Interviewer: A tyrosine sits on a strand of our target, the 18 kDa Sin3-associated polypeptide from Euphyllophyta, where a 78-residue minibinder meets it.

The target sequence is MSDGGKRQGGRALPPPPRGPPPPPPSRPRLEPVDREKTCPLLLRVFTKIGGHHSMEDFAVRGKEPKDEVQIYTWKDATLRELTDLVKEVAPAARRRNAKLSFAFVFPDKNGRFKVQEVGKTLSYGNGRLDDGKALAELGFEIGDYLDVAIV

The starting binder is SSAERRLARRPNVAVNGKGVSEERLRAVKARFEKMLAEAEPGSYNADQLRRIIEHVDEKIEQVRERRRRRRGREEEEQ

Modelled complex:
């Protein structure tokens, strides 16, 4: 039983069970998806040189930024996989020193779209930064768009 | 083909945008058709795969139509 002062912020874990407990499962670690048997999801990807699109760019349905890329993917897709795919379709992402910032785009409960940064990669990274982070680990939900800033 | 190698290594695939070829789209379609044949009939996955295949077919036709228009203009210029 905790008898210290109250703490706010972050997740509070429950007290461990009696006896030696097994390690709790790591959340948000995702079990690998069997991509040969799991229906993919459609992901709308918007790219911008120099920074993310603003909330206002997504405010009106049907008036999203042009030249979106549509991809089929799975929720275990990592930011490295997505970086390599963006590099196929966006020449700016292929520059030697390019950095990519990933954001999820989704409506809040008031219907206003938010652009929420979730991770960063290097164009020529190899396991660095957030390369190994999967969409699901980063809080992706079906229906979210992906905004990619190429810096 | 190059499109088939990319699909085998990186199953995430763009289905629109510059440089997406009919060859790549047909490889993508074939993969989703195989998944559909193995899916439980009447399941949510089967329904979604059918919609995805229809979407890929639309992209294939868009690429074919662009090619037909380019060929028509080239013949007209002769």

How do they fit together?

Designer: That tyrosine is target Y72. The binder's V13 and V15 pair their backbone with target Y72 and Q70, while its F32, I52 and H55 gather around the ring. Structures and outcomes here are computed, not measured, with each effect resting on a model's assessment of the predicted interface.

Interviewer: The first step combines N45L, Q48R and E76A in the binder's second helix. What happens?

Designer: Together they are expected to reduce affinity. L45 adds target K37 to its contact with C39, and R48 settles against C39, but binder L49 loses its hold there. Position 76 makes no lasting contact. No single cause stands out, and the starting design remains the current lead.

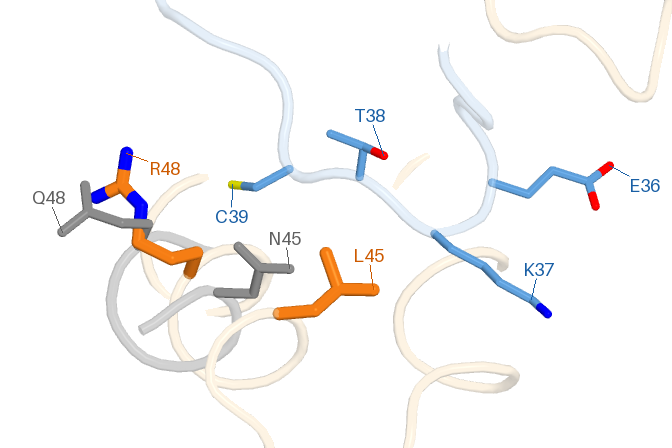
N45L and Q48R near target K37 and C39, with old side chains gray, new ones orange and target residues blue. Each close-up shows one of several predicted models, with close polar atoms joined by dashes; the text counts only contacts that most of the models share.

Interviewer: What about N12S, N45L and E75A?

Designer: This set is predicted to strengthen binding and becomes the current lead. In the loop before the binder's strand, S12 keeps asparagine's hydrogen bond to target T73, gives up L85, and bonds to E81 through both side chain and backbone. L45 again reaches target K37, while A75 stays clear. A compact hydroxyl plausibly suits this polar spot, though serine's share is not isolated.

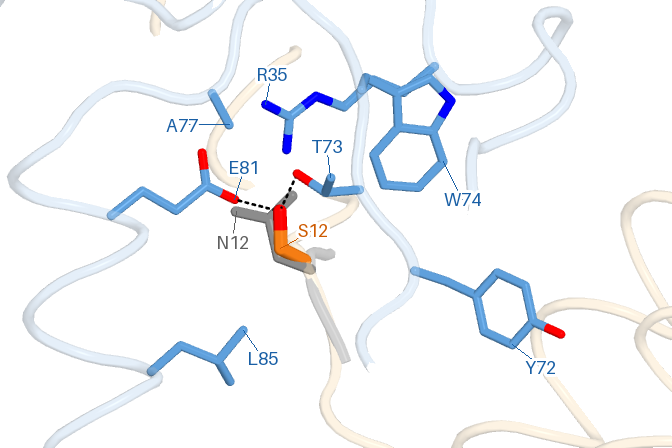
N12S with target T73, E81 and L85.

Interviewer: And L45D with K59A, both in the second helix?

Designer: Predicted affinity is essentially unchanged, so the current lead stays. D45 only grazes target C39, and A59 loses lysine's hydrogen bond to target Q70. Binder L49 and H55 pick up packing on C39 and Q70, which may compensate.

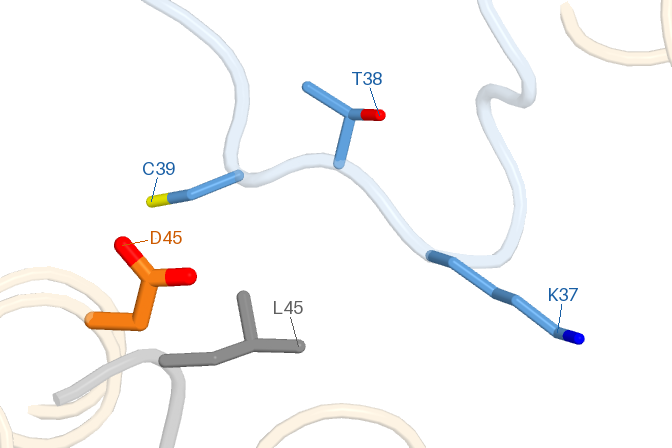
L45D beside target K37, T38 and C39.

Interviewer: How do S12T and R24E fare?

Designer: They are predicted to weaken binding sharply and are dropped. No reliable bound arrangement emerges, so I can only reason from the old contacts. Threonine's extra methyl might crowd target T73 and E81, while glutamate in the first helix would replace a salt bridge to target E88 with repulsion.

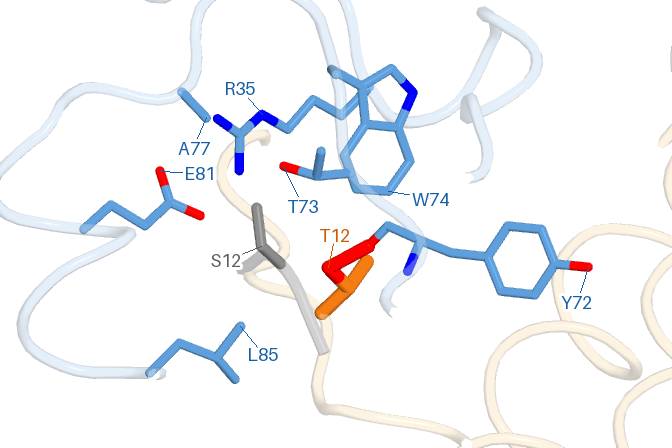
S12T near target T73 and E81.

Interviewer: Next come R6K, S12D and V13A.

Designer: The trio is expected to reduce affinity greatly and is not kept. D12 forms a salt bridge with target R35 and retains the bond to T73, but puts a negative charge beside E81, serine's former partner. That repulsion may contribute. A13 preserves the strand's backbone bond to target Y72, and loop position 6 stays off the interface.

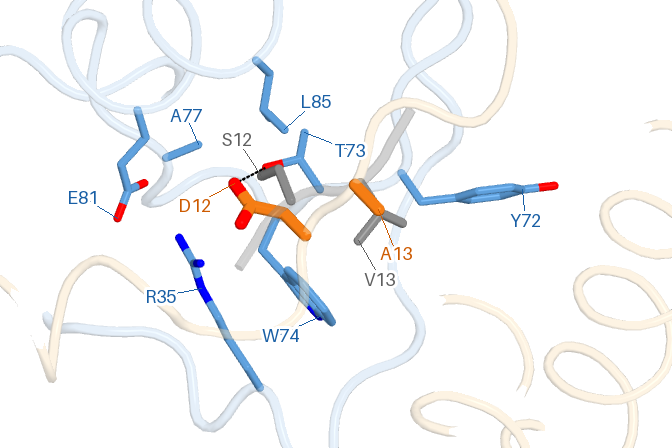
S12D and V13A with target R35, Y72, T73 and E81.

Interviewer: What do A3E, R10E and F32Y do?

Designer: They are predicted to weaken binding considerably, so the current lead stands. In the binder's loop, R10 has a salt bridge with target E36, whereas E10 meets it with a like charge. In the first helix, Y32 keeps target P40 but loses phenylalanine's contact with Y72. Either could hurt, while position 3 makes no steady contact.

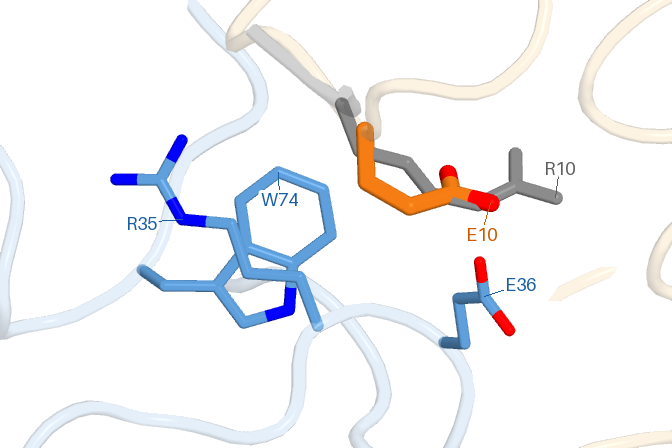
R10E beside target R35, E36 and W74.

Interviewer: And the loop substitutions A3I and R10P?

Designer: These are expected to enhance affinity, and both enter the current lead. P10 gives up the salt bridge but keeps the backbone hydrogen bond to target R35 and rests against R35, E36 and W74. Binder R9 now leans on R35 too. Proline may steady the loop in a useful shape, although I3, which stays off the target, could contribute indirectly.

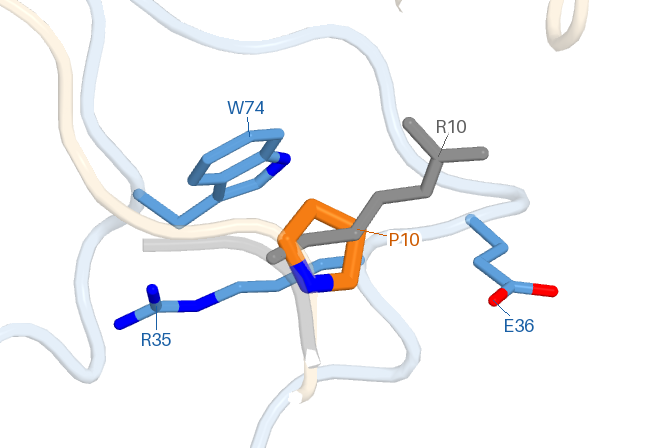
R10P with target R35, E36 and W74.

Interviewer: What follows from P10T and M35I?

Designer: The pair is expected to reduce affinity substantially and is set aside. T10 gains a hydrogen bond to target E36 and still meets W74, but loses proline's packing on R35 and E36. In the binder's first helix, I35 only brushes the E36 that methionine lies against. The new bond apparently cannot offset the looser fit.

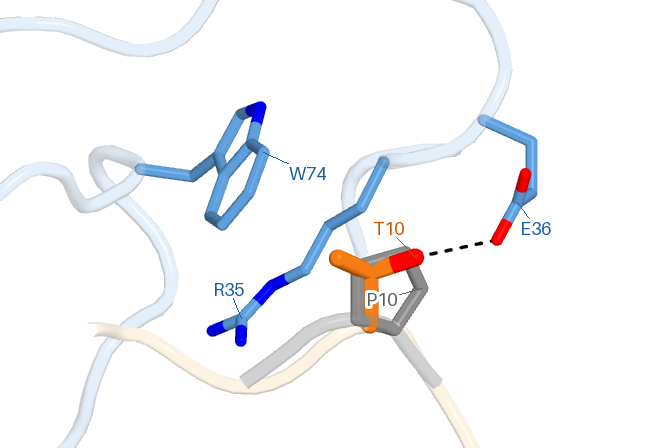
P10T near target R35, E36 and W74.

Interviewer: Suppose we take S12L and N16L.

Designer: They are predicted to weaken binding severely, and neither stays. L12 spreads across target T73, W74, A77, E81 and L82 but forfeits serine's hydrogen bonds. On the binder's strand, L16 trades asparagine's side-chain bonds to the backbone of target E68 and Q70 for a backbone pairing with Q70. Extra nonpolar contact seems a poor substitute here.

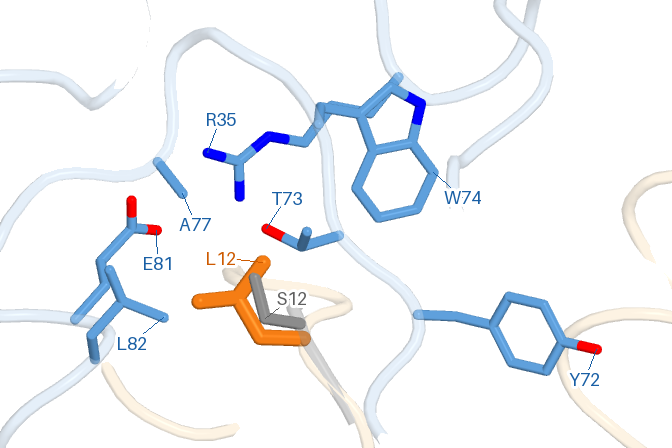
S12L among target T73, W74, A77, E81 and L82.

Interviewer: How about V15L with H55M?

Designer: This step is expected to reduce affinity markedly, leaving the current lead in place. On the strand, L15 keeps valine's contacts with target Q70 and Y72. In the second helix, M55 loses histidine's hydrogen bonds to both, along with its packing on target L42, and scarcely reaches Y72. That makes H55M the likelier cause, though the two are not separated.

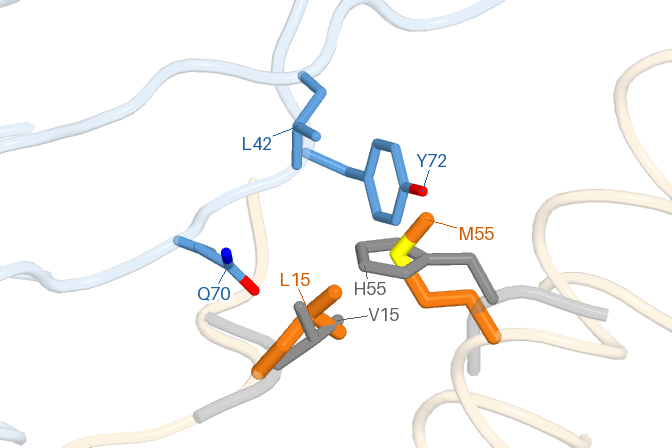
V15L and H55M with target L42, Q70 and Y72.

Interviewer: What of P10E and Q48I?

Designer: They are predicted to weaken binding a great deal and are discarded. E10 loses target W74 and brings a negative charge close to E36, while neighboring binder R9 loses its salt bridge to target D76. I48 touches target C39 just as glutamine does, so I suspect the loop.

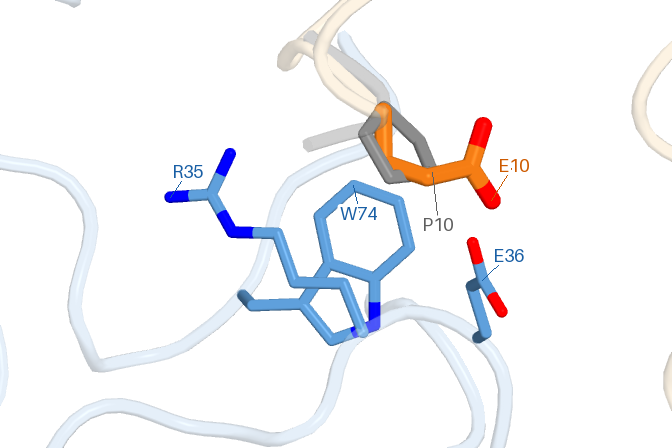
P10E beside target R35, E36 and W74.

Interviewer: And R9A together with S12L?

Designer: These loop substitutions are expected to reduce affinity steeply, so neither is retained. A9 avoids arginine's like-charge encounter with target R35 but surrenders the salt bridge to D76. L12 again lacks the hydrogen bonds to target T73 and E81. Both leucine variants fare poorly, which suggests those bonds matter, although each carries a second substitution.

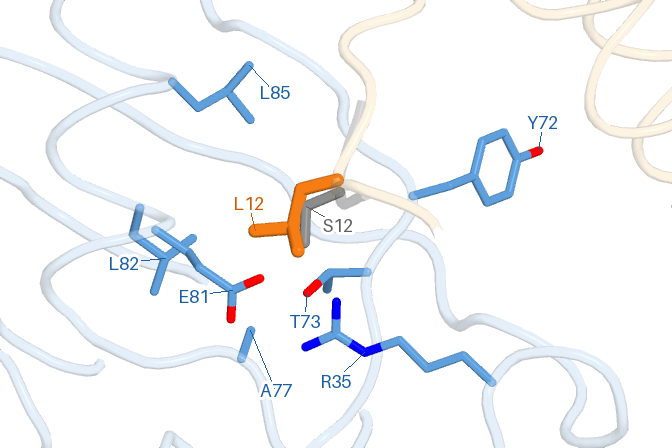
S12L with target T73, A77, E81 and L82.

Interviewer: Now take P11L and K18P, in the loops flanking the strand.

Designer: Predicted binding hardly moves, and the current lead is kept. Position 11 only skims target R35, W74 and E81 with either residue. Position 18 shifts its contact from target P91 to V89. Both look peripheral.

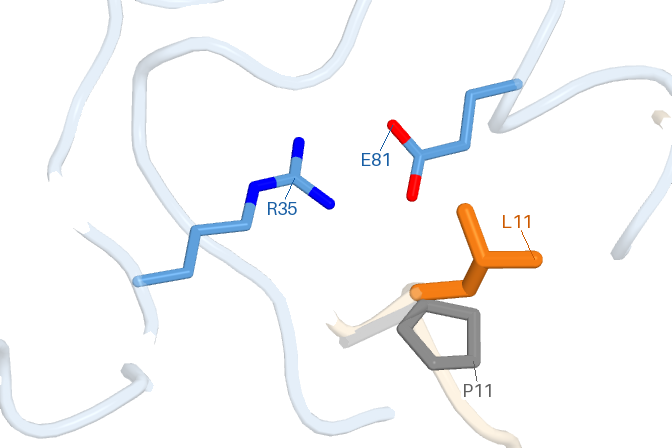
P11L near target R35 and E81.

Interviewer: What is the outcome for V15H and Q48M?

Designer: They are predicted to weaken binding drastically and are left behind. The model finds no trustworthy placement, so there are no new contacts to read. Valine favors strands and fits against target Q70 and Y72, where a larger polar ring might not. An effect of M48, replacing the glutamine by target C39, cannot be excluded.

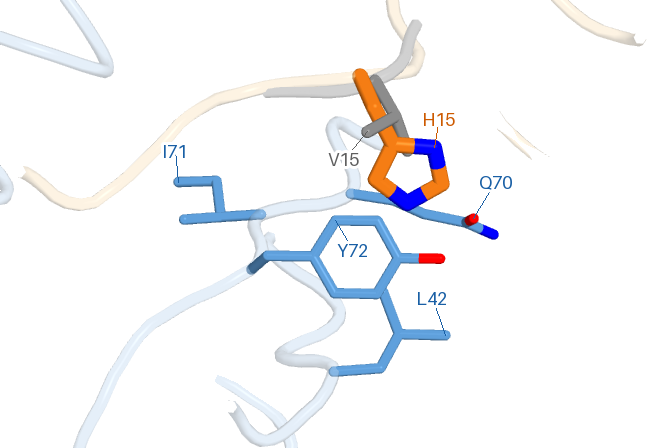
V15H with target L42, Q70, I71 and Y72.

Interviewer: And N16K with R31M?

Designer: The combination is expected to enhance affinity and becomes the current lead. K16 exchanges asparagine's side-chain hydrogen bonds and its contact with target V69 for backbone pairing and packing with Q70. M31, in the first helix, makes no steady contact, and binder H55 loses its bond to Q70. More regular strand pairing may help, but L16 pairs the same way, and the contacts do not clearly explain the gain.

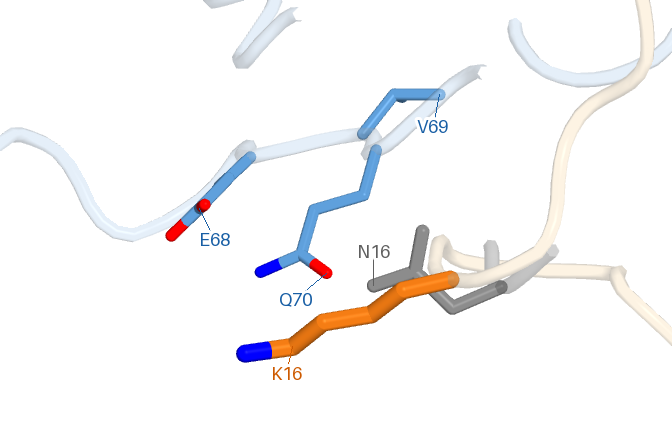
N16K beside target E68, V69 and Q70.

Interviewer: What about F32Y and E38V, both in the first helix?

Designer: They are expected to reduce affinity heavily and are not adopted. No dependable complex is predicted, even though V38 would remove a like charge near target E36. F32 nestles against target P40 and Y72, where an added hydroxyl may fit badly. The earlier F32Y variant agrees, though neither tests it alone.

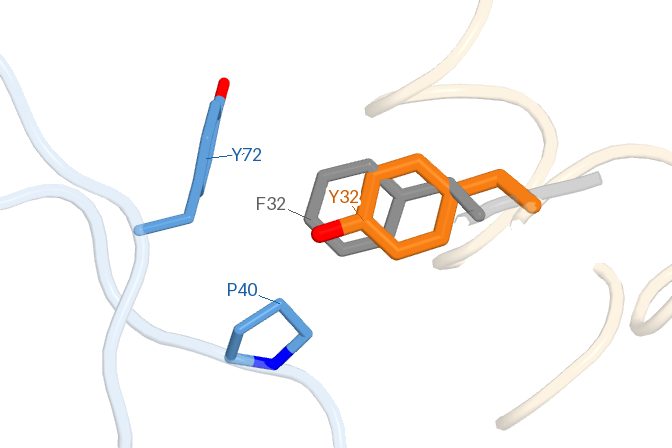
F32Y near target P40 and Y72, with the variant laid onto the earlier design's pose.

Interviewer: How do K16E, K18P and R51Q compare?

Designer: They leave expected affinity about level, so the current lead holds. E16 makes the same contacts with target Q70 as lysine, suggesting that the backbone matters more than the charge. P18 sits more closely on target V89, and position 51, in the second helix, stays off the interface.

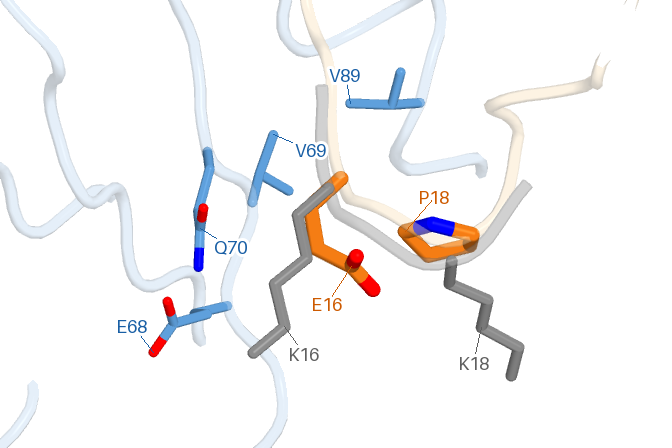
K16E and K18P with target E68, V69, Q70 and V89.

Interviewer: Which design comes out best overall?

Designer: The one carrying A3I, R10P, N12S, N16K, R31M, N45L and E75A. It is predicted to bind far more strongly than the start, with a confidently modelled interface.

Its sequence is SSIERRLARPPSVAVKGKGVSEERLRAVKAMFEKMLAEAEPGSYLADQLRRIIEHVDEKIEQVRERRRRRRGREAEEQ

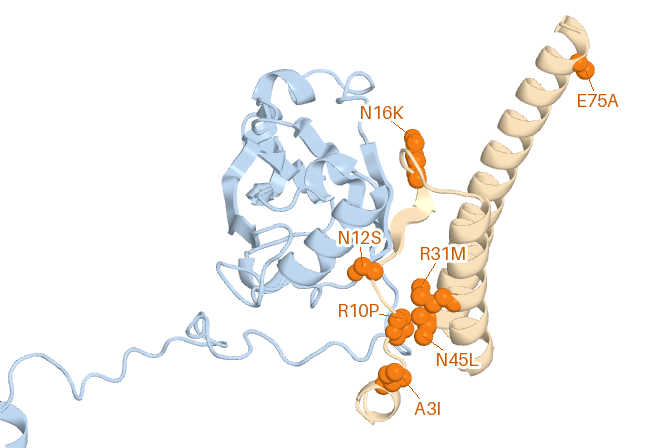
The whole final complex, with the target pale blue, the binder pale orange and side chains that differ from the start as orange spheres.

Interviewer: So what does this target want from a binder?

Designer: The predictions favor a strand that pairs with target Q70 and Y72 through binder positions 13, 15 and 16, with valine at 13 and 15. Around target Y72, they favor nonpolar F32 and I52, which also meet P40, and a hydrogen-bonding histidine at 55. The binder's loop does best with arginine at 9 for target D76, proline at 10 against R35, E36 and W74, and a small hydroxyl at 12 for T73 and E81. Binder M35 adds packing on target E36 and W74, while positions 11, 18 and 45 appear tolerant.

With the caution that every substitution comes in company, the predictions argue against acidic residues facing target E36, E81 or E88, anything larger than serine at binder position 12, tyrosine at 32, and giving up the histidine that hydrogen-bonds to target Y72.